# Design review: a minibinder for shikimate kinase

The target is shikimate kinase from Bacillaceae.

Target sequence: MKSIYLIGFMGSGKTTVASILAKRLGLSVQDTDQMVEDYYHLPIGKIFADHGEEVFRNYEHQMLSITNQQNTVIATGGGIIESKANLSWLSDKEVVYLKTSWHEIVRRLKFDNNRPIWNDHSRDKKALLARRESKYEQASKYIIHTDNKHADEIAEEMIRLIRIDD

Starting binder sequence: GEEELNEAFKEAAKALASGENVEEAMREFFDFLERFIEEEGDDPEEAYLTREQYEEIRRLYEEDFEAFENYIYRAFYDIQAN

Predicted complex (target, then binder):
């Protein structure tokens, strides 16, 4: 089956949902942020600090372009839609937008011990989500609203949507 | 406010990445964070950075520098573009 690409803002559950969905469908999992760090042997934050966003987006695109196009669920970085090259690559793929409200993102990230600076007063992050919303929607074939849903429920909804379009 | 805090994390990440004057840059970073908490307050409901968060960052710097670096780089990525 064609690979499934998950897009959405940080805190939308892409990695967790990807793992569950892949397990249920007997598919592999890839994570584009992890692929960048593994391939270039650098933390993404160091890539940004040394070389800037443009270089990171180029590395991100190189990893996206070598993802498995069959039998894999791909979790992507929250900014995957910021590159025109990435959007062009995704234009004929099975892309699912995990749409999560700002309030739900803040709630989920408060309990993530890998996210050191988050609160619901972050106007820059809220504005970033607002700016990205239309890009996520335009890049996706399917939209799944994730608020108040467990990752298992999200995966089941995704399976139903994909099977209906078969 | 939030802009000043974000700039402090960006500057810390850049200093770590360059390797230039890291000890001085981290001294300035932690001095800024202390002043930031004192000036902005550390009310968990309203603060961008709490005393507890500051103490954890300082603990990483003192006890596990690799973990500290990864924390700073992750924070910078989250600020910039994630």
């Amino acid at each position: 089956m064609k690979s499934i690409y998950l897009i959405g803002f940080m805190g939308s559950g892409k990695t967790t949902v990807a793992s569950i969905l892949a397990k249920r469908l007997g598919l592999s999992v890839q994570d584009t942020d992890q692929m960048v760090e593994d391939y270039y042997h650098l933390p993404i934050g160091k890539i940004f600090a040394d070389h800037g966003e443009e270089v990171f987006r180029n590395y991100e695109h190189q990893m996206l372009s070598i993802t498995n196009q069959q039998n894999t669920v791909i979790a992507t970085g929250g900014g995957i839609i910021e590159s025109k090259a990435n959007l062009s690559w995704l234009s004929d793929k099975e892309v699912v937008y995990l749409k999560t409200s700002w309030h739900e993102i803040v709630r989920r990230l408060k309990f993530d011990n890998n996210r050191p600076i988050w609160n619901d007063h972050s106007r820059d992050k809220k504005a970033l989500l607002a700016r990205r919303e239309s890009k996520y929607e335009q890049a996706s074939k399917y939209i799944i609203h994730t608020d108040n849903k467990h990752a298992d429920e999200i995966a089941e909804e995704m399976i139903r949507l994909i099977r209906i379009d078969d | 406010g939030e802009e000043e805090l974000n700039e402090a994390f960006k500057e810390a990440a850049k200093a770590l990445a360059s390797g230039e004057n890291v000890e001085e840059a981290m001294r300035e970073f932690f001095d800024f964070l202390e002043r930031f908490i004192e000036e902005e307050g550390d009310d968990p409901e309203e603060a961008y950075l709490t005393r507890e968060q500051y103490e954890e960052i300082r603990r990483l710097y003192e006890e596990d520098f690799e973990a500290f670096e990864n924390y700073i780089y992750r924070a910078f990525y989250d600020i910039q573009a994630n």

Every structure and binding outcome here is computed, not measured.

## E2→A and Y73→W

With E2→A and Y73→W, predicted binding is preserved, and the starting design remains the current lead. In helix 1, alanine gives up E2's hydrogen bonds to target S122 and R123 but removes a negative charge near target D124. In helix 4, tryptophan covers target P43, G45 and K46 as tyrosine does. Either both mutations are tolerated or their effects cancel.

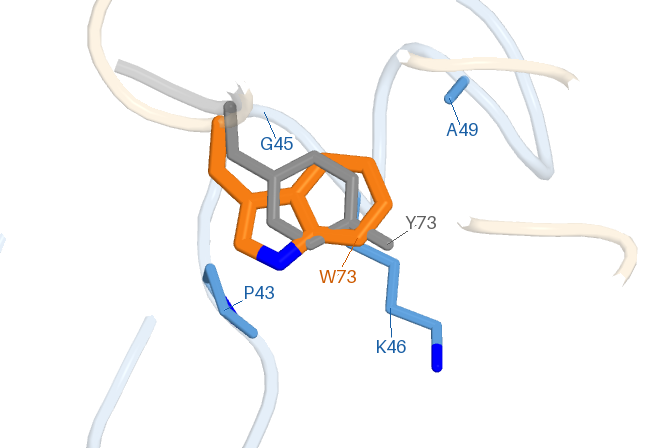
Y73→W beside target P43, G45 and K46, with the old side chain gray, the new one orange and target residues blue. Throughout, dashed lines are the polar contacts of just the one model drawn; some don't hold up in repeat predictions, and the text doesn't count them.

## E46→D and Y73→M

This candidate, E46→D with Y73→M, is predicted to bind worse than the current lead. Binder loop residue 46 only grazes the target in either form. Methionine keeps Y73's partners, target P43, G45 and K46, so the contacts leave the loss unexplained, although a flexible chain may cover them less well than a ring.

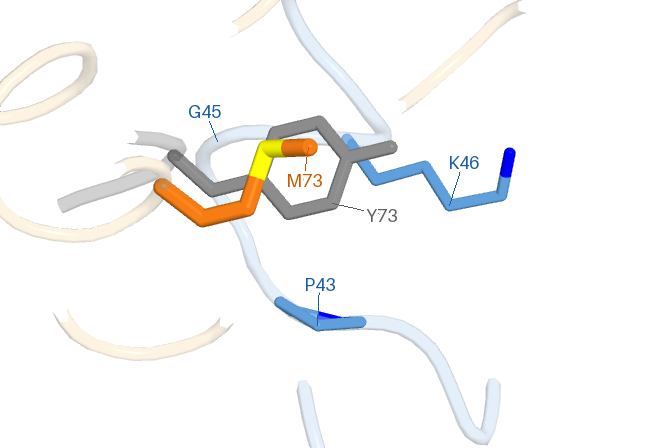
Y73→M with target P43, G45 and K46.

## E46→F, A47→G and Q53→E

E46→F, A47→G and Q53→E bring a predicted affinity gain, and all are carried forward. The binder's F46 merely brushes target N119 and H121, while G47 keeps the backbone hydrogen bond to N119. In helix 3, glutamate loses Q53's hydrogen bond to the backbone of target P116. Nothing here clearly accounts for the improvement.

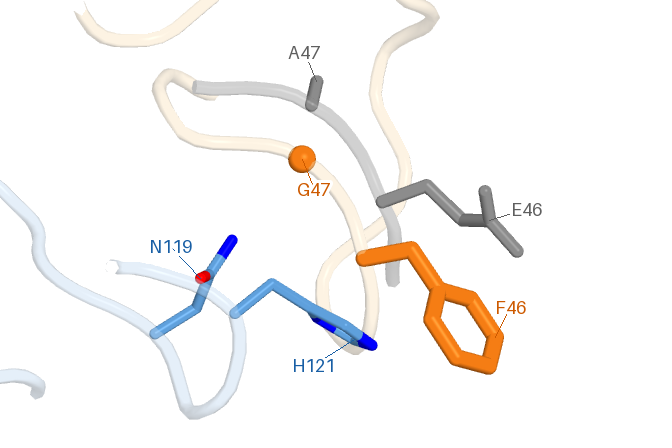
E46→F and A47→G near target N119 and H121.

## E3→A and A17→L

For E3→A with A17→L, both in helix 1, the computed result is a loss against the current lead. Alanine removes a like charge near target D124. Leucine packs against target A49 and D50, but A17's backbone hydrogen bond to target K46 disappears. Binder Y73 and Y77 also lose packing with target P43 and D33, respectively, suggesting that added bulk may shift helix 4.

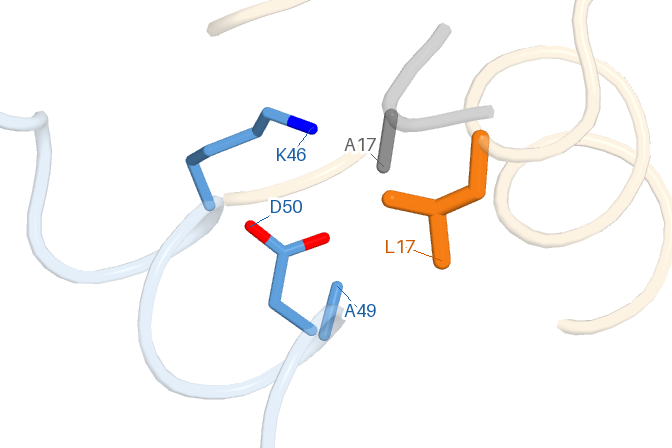
A17→L with target K46, A49 and D50.

## E2→M and Y73→F

The candidate carrying E2→M and Y73→F is predicted to bind more loosely than the current lead. Methionine forfeits E2's hydrogen bonds to target S122 and R123, while phenylalanine retains Y73's packing partners. Those bonds also vanish in the E2→A candidate without a net penalty, so their loss is an incomplete explanation.

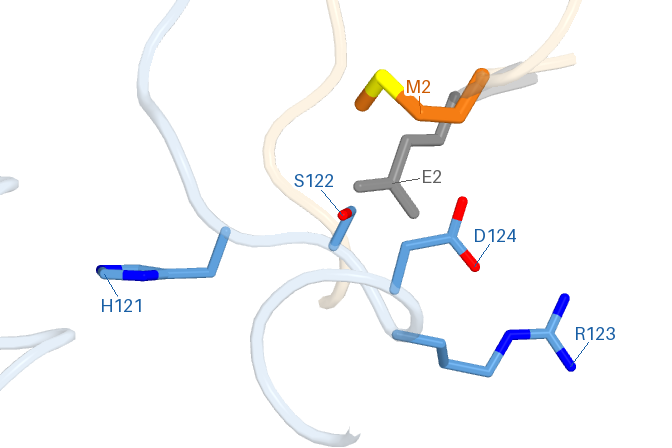
E2→M beside target H121, S122, R123 and D124.

## Y71→E, F76→Y and I79→M

Modeling suggests that with Y71→E, F76→Y and I79→M, all in helix 4, the binder loses affinity. E71 gains a hydrogen bond to the backbone of target I117, and M79 reaches target W118. Y76 keeps target F48 and A49 but loses G45, while binder A17 and A75 lose their contacts with target K46 and P116. The new interactions may come at the expense of the existing fit.

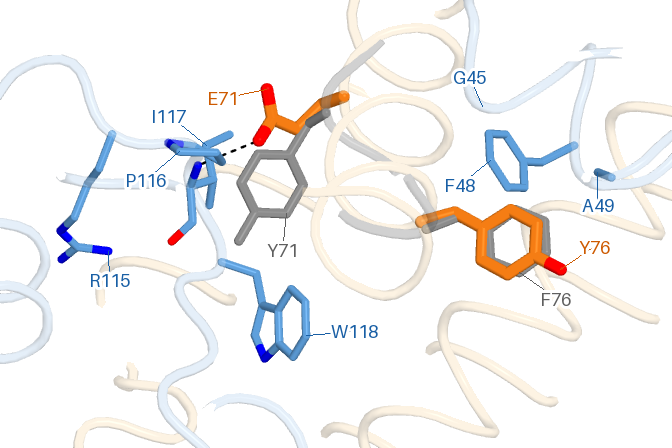
F76→Y and Y71→E with target G45, F48, A49, P116 and I117.

## E45→D and A81→Y

E45→D with A81→Y enhances predicted binding and becomes the current lead. Binder loop residue 45 goes from slight contact with target H121 to a backbone hydrogen bond. At the end of helix 4, tyrosine extends A81's packing on target F48 to target E53, keeping the backbone bond to R132 but losing that to R57. The ring plausibly fills space that alanine leaves empty, though either mutation could supply the gain.

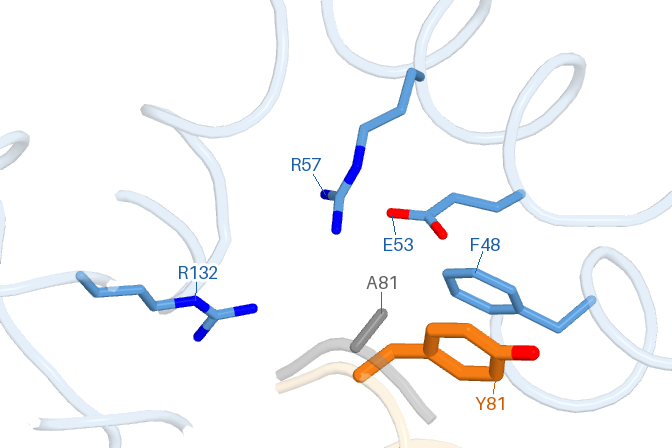
A81→Y among target F48, E53, R57 and R132.

## D45→E and N82→M

Against the current lead, D45→E with N82→M is computed to be far worse. Restoring glutamate removes the backbone bond to target H121. The binder's terminal N82 packs against target M10 and hydrogen-bonds to G78 and R132; methionine trades all this for packing on target K125. Binder Y73, F76 and Y77 each lose a contact too, consistent with a polar anchor coming loose.

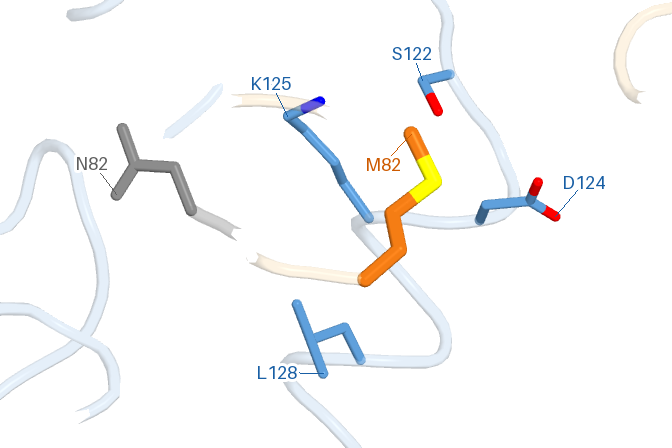
N82→M near target S122, D124, K125 and L128, with the old binder laid onto the new pose.

## Y73→H and F76→V

Y73→H and F76→V produce a large predicted affinity loss, and the model cannot place the binder reliably. In the current lead, these two rings cover target P43, G45, K46, F48 and A49. Smaller, more polar histidine and short, branched valine probably cover that surface poorly.

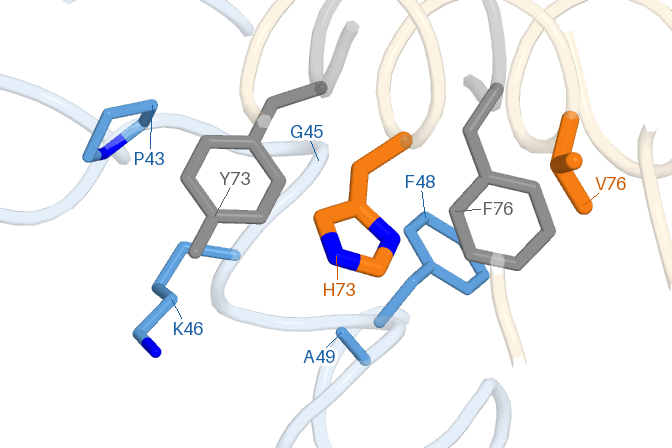
Y73→H and F76→V with target P43, G45, K46, F48 and A49.

## L5→I, Y48→A and Q80→N

For L5→I, Y48→A and Q80→N, the prediction is parity with the current lead, which stays unchanged. I5 packs more closely on target I117, binder loop residue 48 gives up its packing on target N119, and residue 80 still only skims target L128. Binder D78 also loses its salt bridge to target R115, so neither that bridge nor the binder's Y48 ring appears essential.

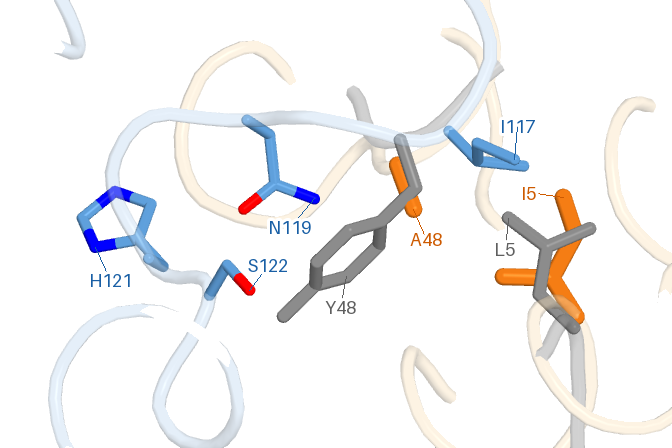
Y48→A and L5→I near target I117, N119, H121 and S122.

## Y48→W, F76→L and Y77→S

With Y48→W, F76→L and Y77→S, the binder is expected to be far looser than the current lead. W48 loses the packing on target N119, while L76 keeps F76's partners. Y77 in helix 4 hydrogen-bonds to target D33 and packs against D33, I44 and F48; serine retains only I44. It is probably too short to serve this partly polar, partly hydrophobic site, although the mutations are not separated.

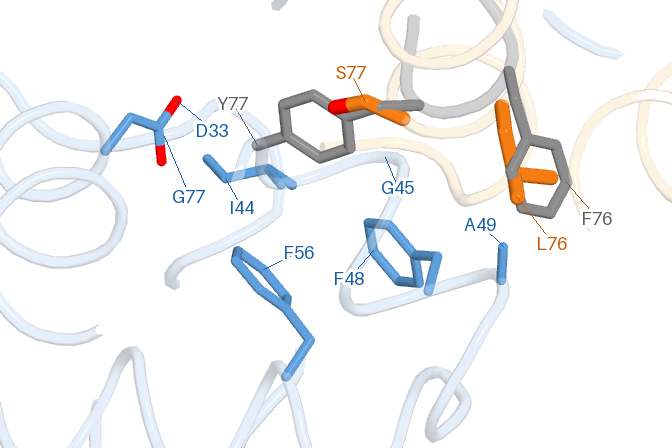
Y77→S and F76→L with target D33, I44, G45, F48 and A49.

## I79→M and Q80→F

Modeling indicates that I79→M with Q80→F gains affinity, and both enter the current lead. Methionine packs on target I117 as isoleucine does, and F80 makes no lasting target contact, so the contacts do not explain the gain. Both favor helices, but any stabilization of helix 4 is conjecture, and I79→M also appears in an earlier losing candidate.

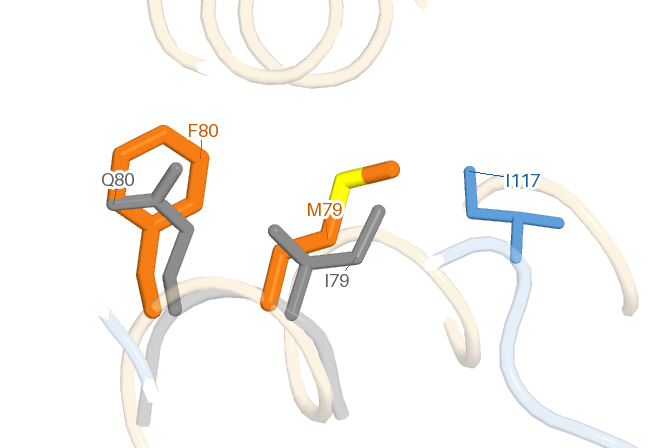
I79→M and Q80→F with target I117.

## L49→I, N70→Y and Y77→M

L49→I, N70→Y and Y77→M sharply diminish predicted binding, leaving no trustworthy model of the complex. In the current lead, binder L49 and N70 lie at the margins, near target I117 and P43. Methionine at 77 is hydrophobic but lacks tyrosine's ring and its hydroxyl for target D33, a plausible contributor to the loss.

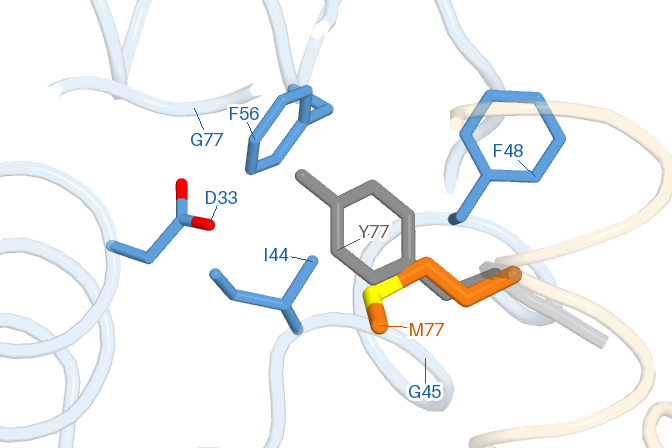
Y77→M with target D33, I44, F48 and F56.

## K14→I, N70→L and D78→Y

The computed result for K14→I, N70→L and D78→Y is worse than the current lead. I14 in helix 1 keeps the contact with target A49. In helix 4, L70 now packs on target P43, and Y78 adds target P116 while retaining M10 and the backbone bond to K125. Binder G47, however, loses its backbone bond to target N119. The extra packing may not repay that loss, or the removal of an acid from basic surroundings.

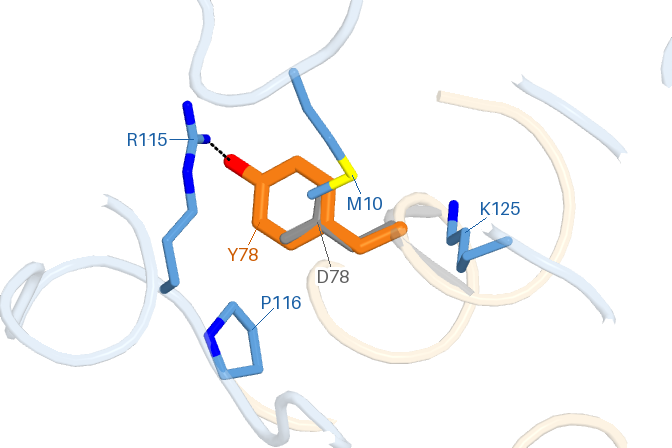
D78→Y among target M10, R115, P116 and K125.

## A17→I and Y77→D

A17→I with Y77→D gives a large predicted drop in affinity, with no dependable placement of the binder. Isoleucine adds bulk where A17 lightly contacts target K46, A49 and D50. Aspartate removes the Y77 ring and would put a negative charge near target D33, likely a poor match.

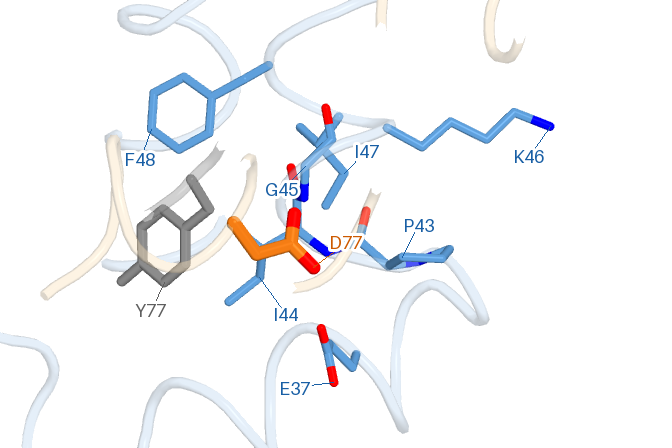
Y77→D near target I44, G45 and F48, with the variant laid onto the earlier design's pose.

## What the target wants from a binder

The best design carries E45→D, E46→F, A47→G, Q53→E, I79→M, Q80→F and A81→Y. It is predicted to bind far better than the start, with a confidently modeled interface.

Final binder sequence: GEEELNEAFKEAAKALASGENVEEAMREFFDFLERFIEEEGDDPDFGYLTREEYEEIRRLYEEDFEAFENYIYRAFYDMFYN

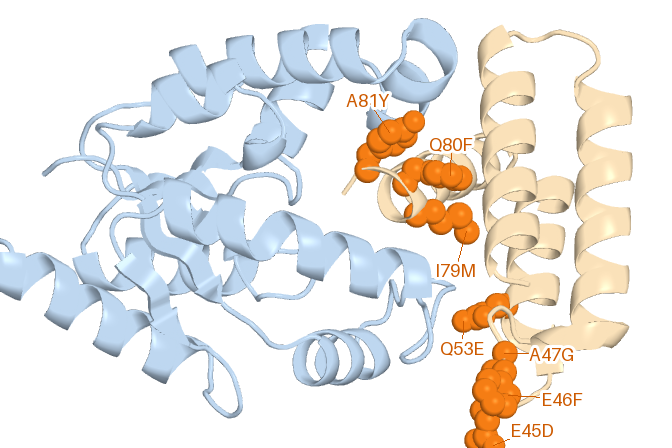
The final complex, with the target pale blue, the binder pale orange and side chains that differ from the start as orange spheres.

The predictions favor an interface carried by the binder's helix 4, with large aromatics on the target surface from P43 to A49: tyrosine or possibly tryptophan at 73, phenylalanine at 76, and tyrosine at 77 and 81. Y77 pairs hydrophobic packing with a hydrogen bond to target D33, and every candidate replacing it fares far worse. They also favor keeping the binder's small polar D78 and N82, both against target M10, with N82 hydrogen-bonding to target G78, K125 and R132.

Support comes from binder F9 and M79, hydrophobic side chains on target I117, and from the backbone bonds of binder D45 and G47 to target H121 and N119. The modeled results argue against shrinking the helix 4 aromatics, enlarging binder A17, making the terminal residue hydrophobic, or adding peripheral packing at the cost of existing hydrogen bonds. Because every candidate combines mutations, these preferences for individual positions remain inferences.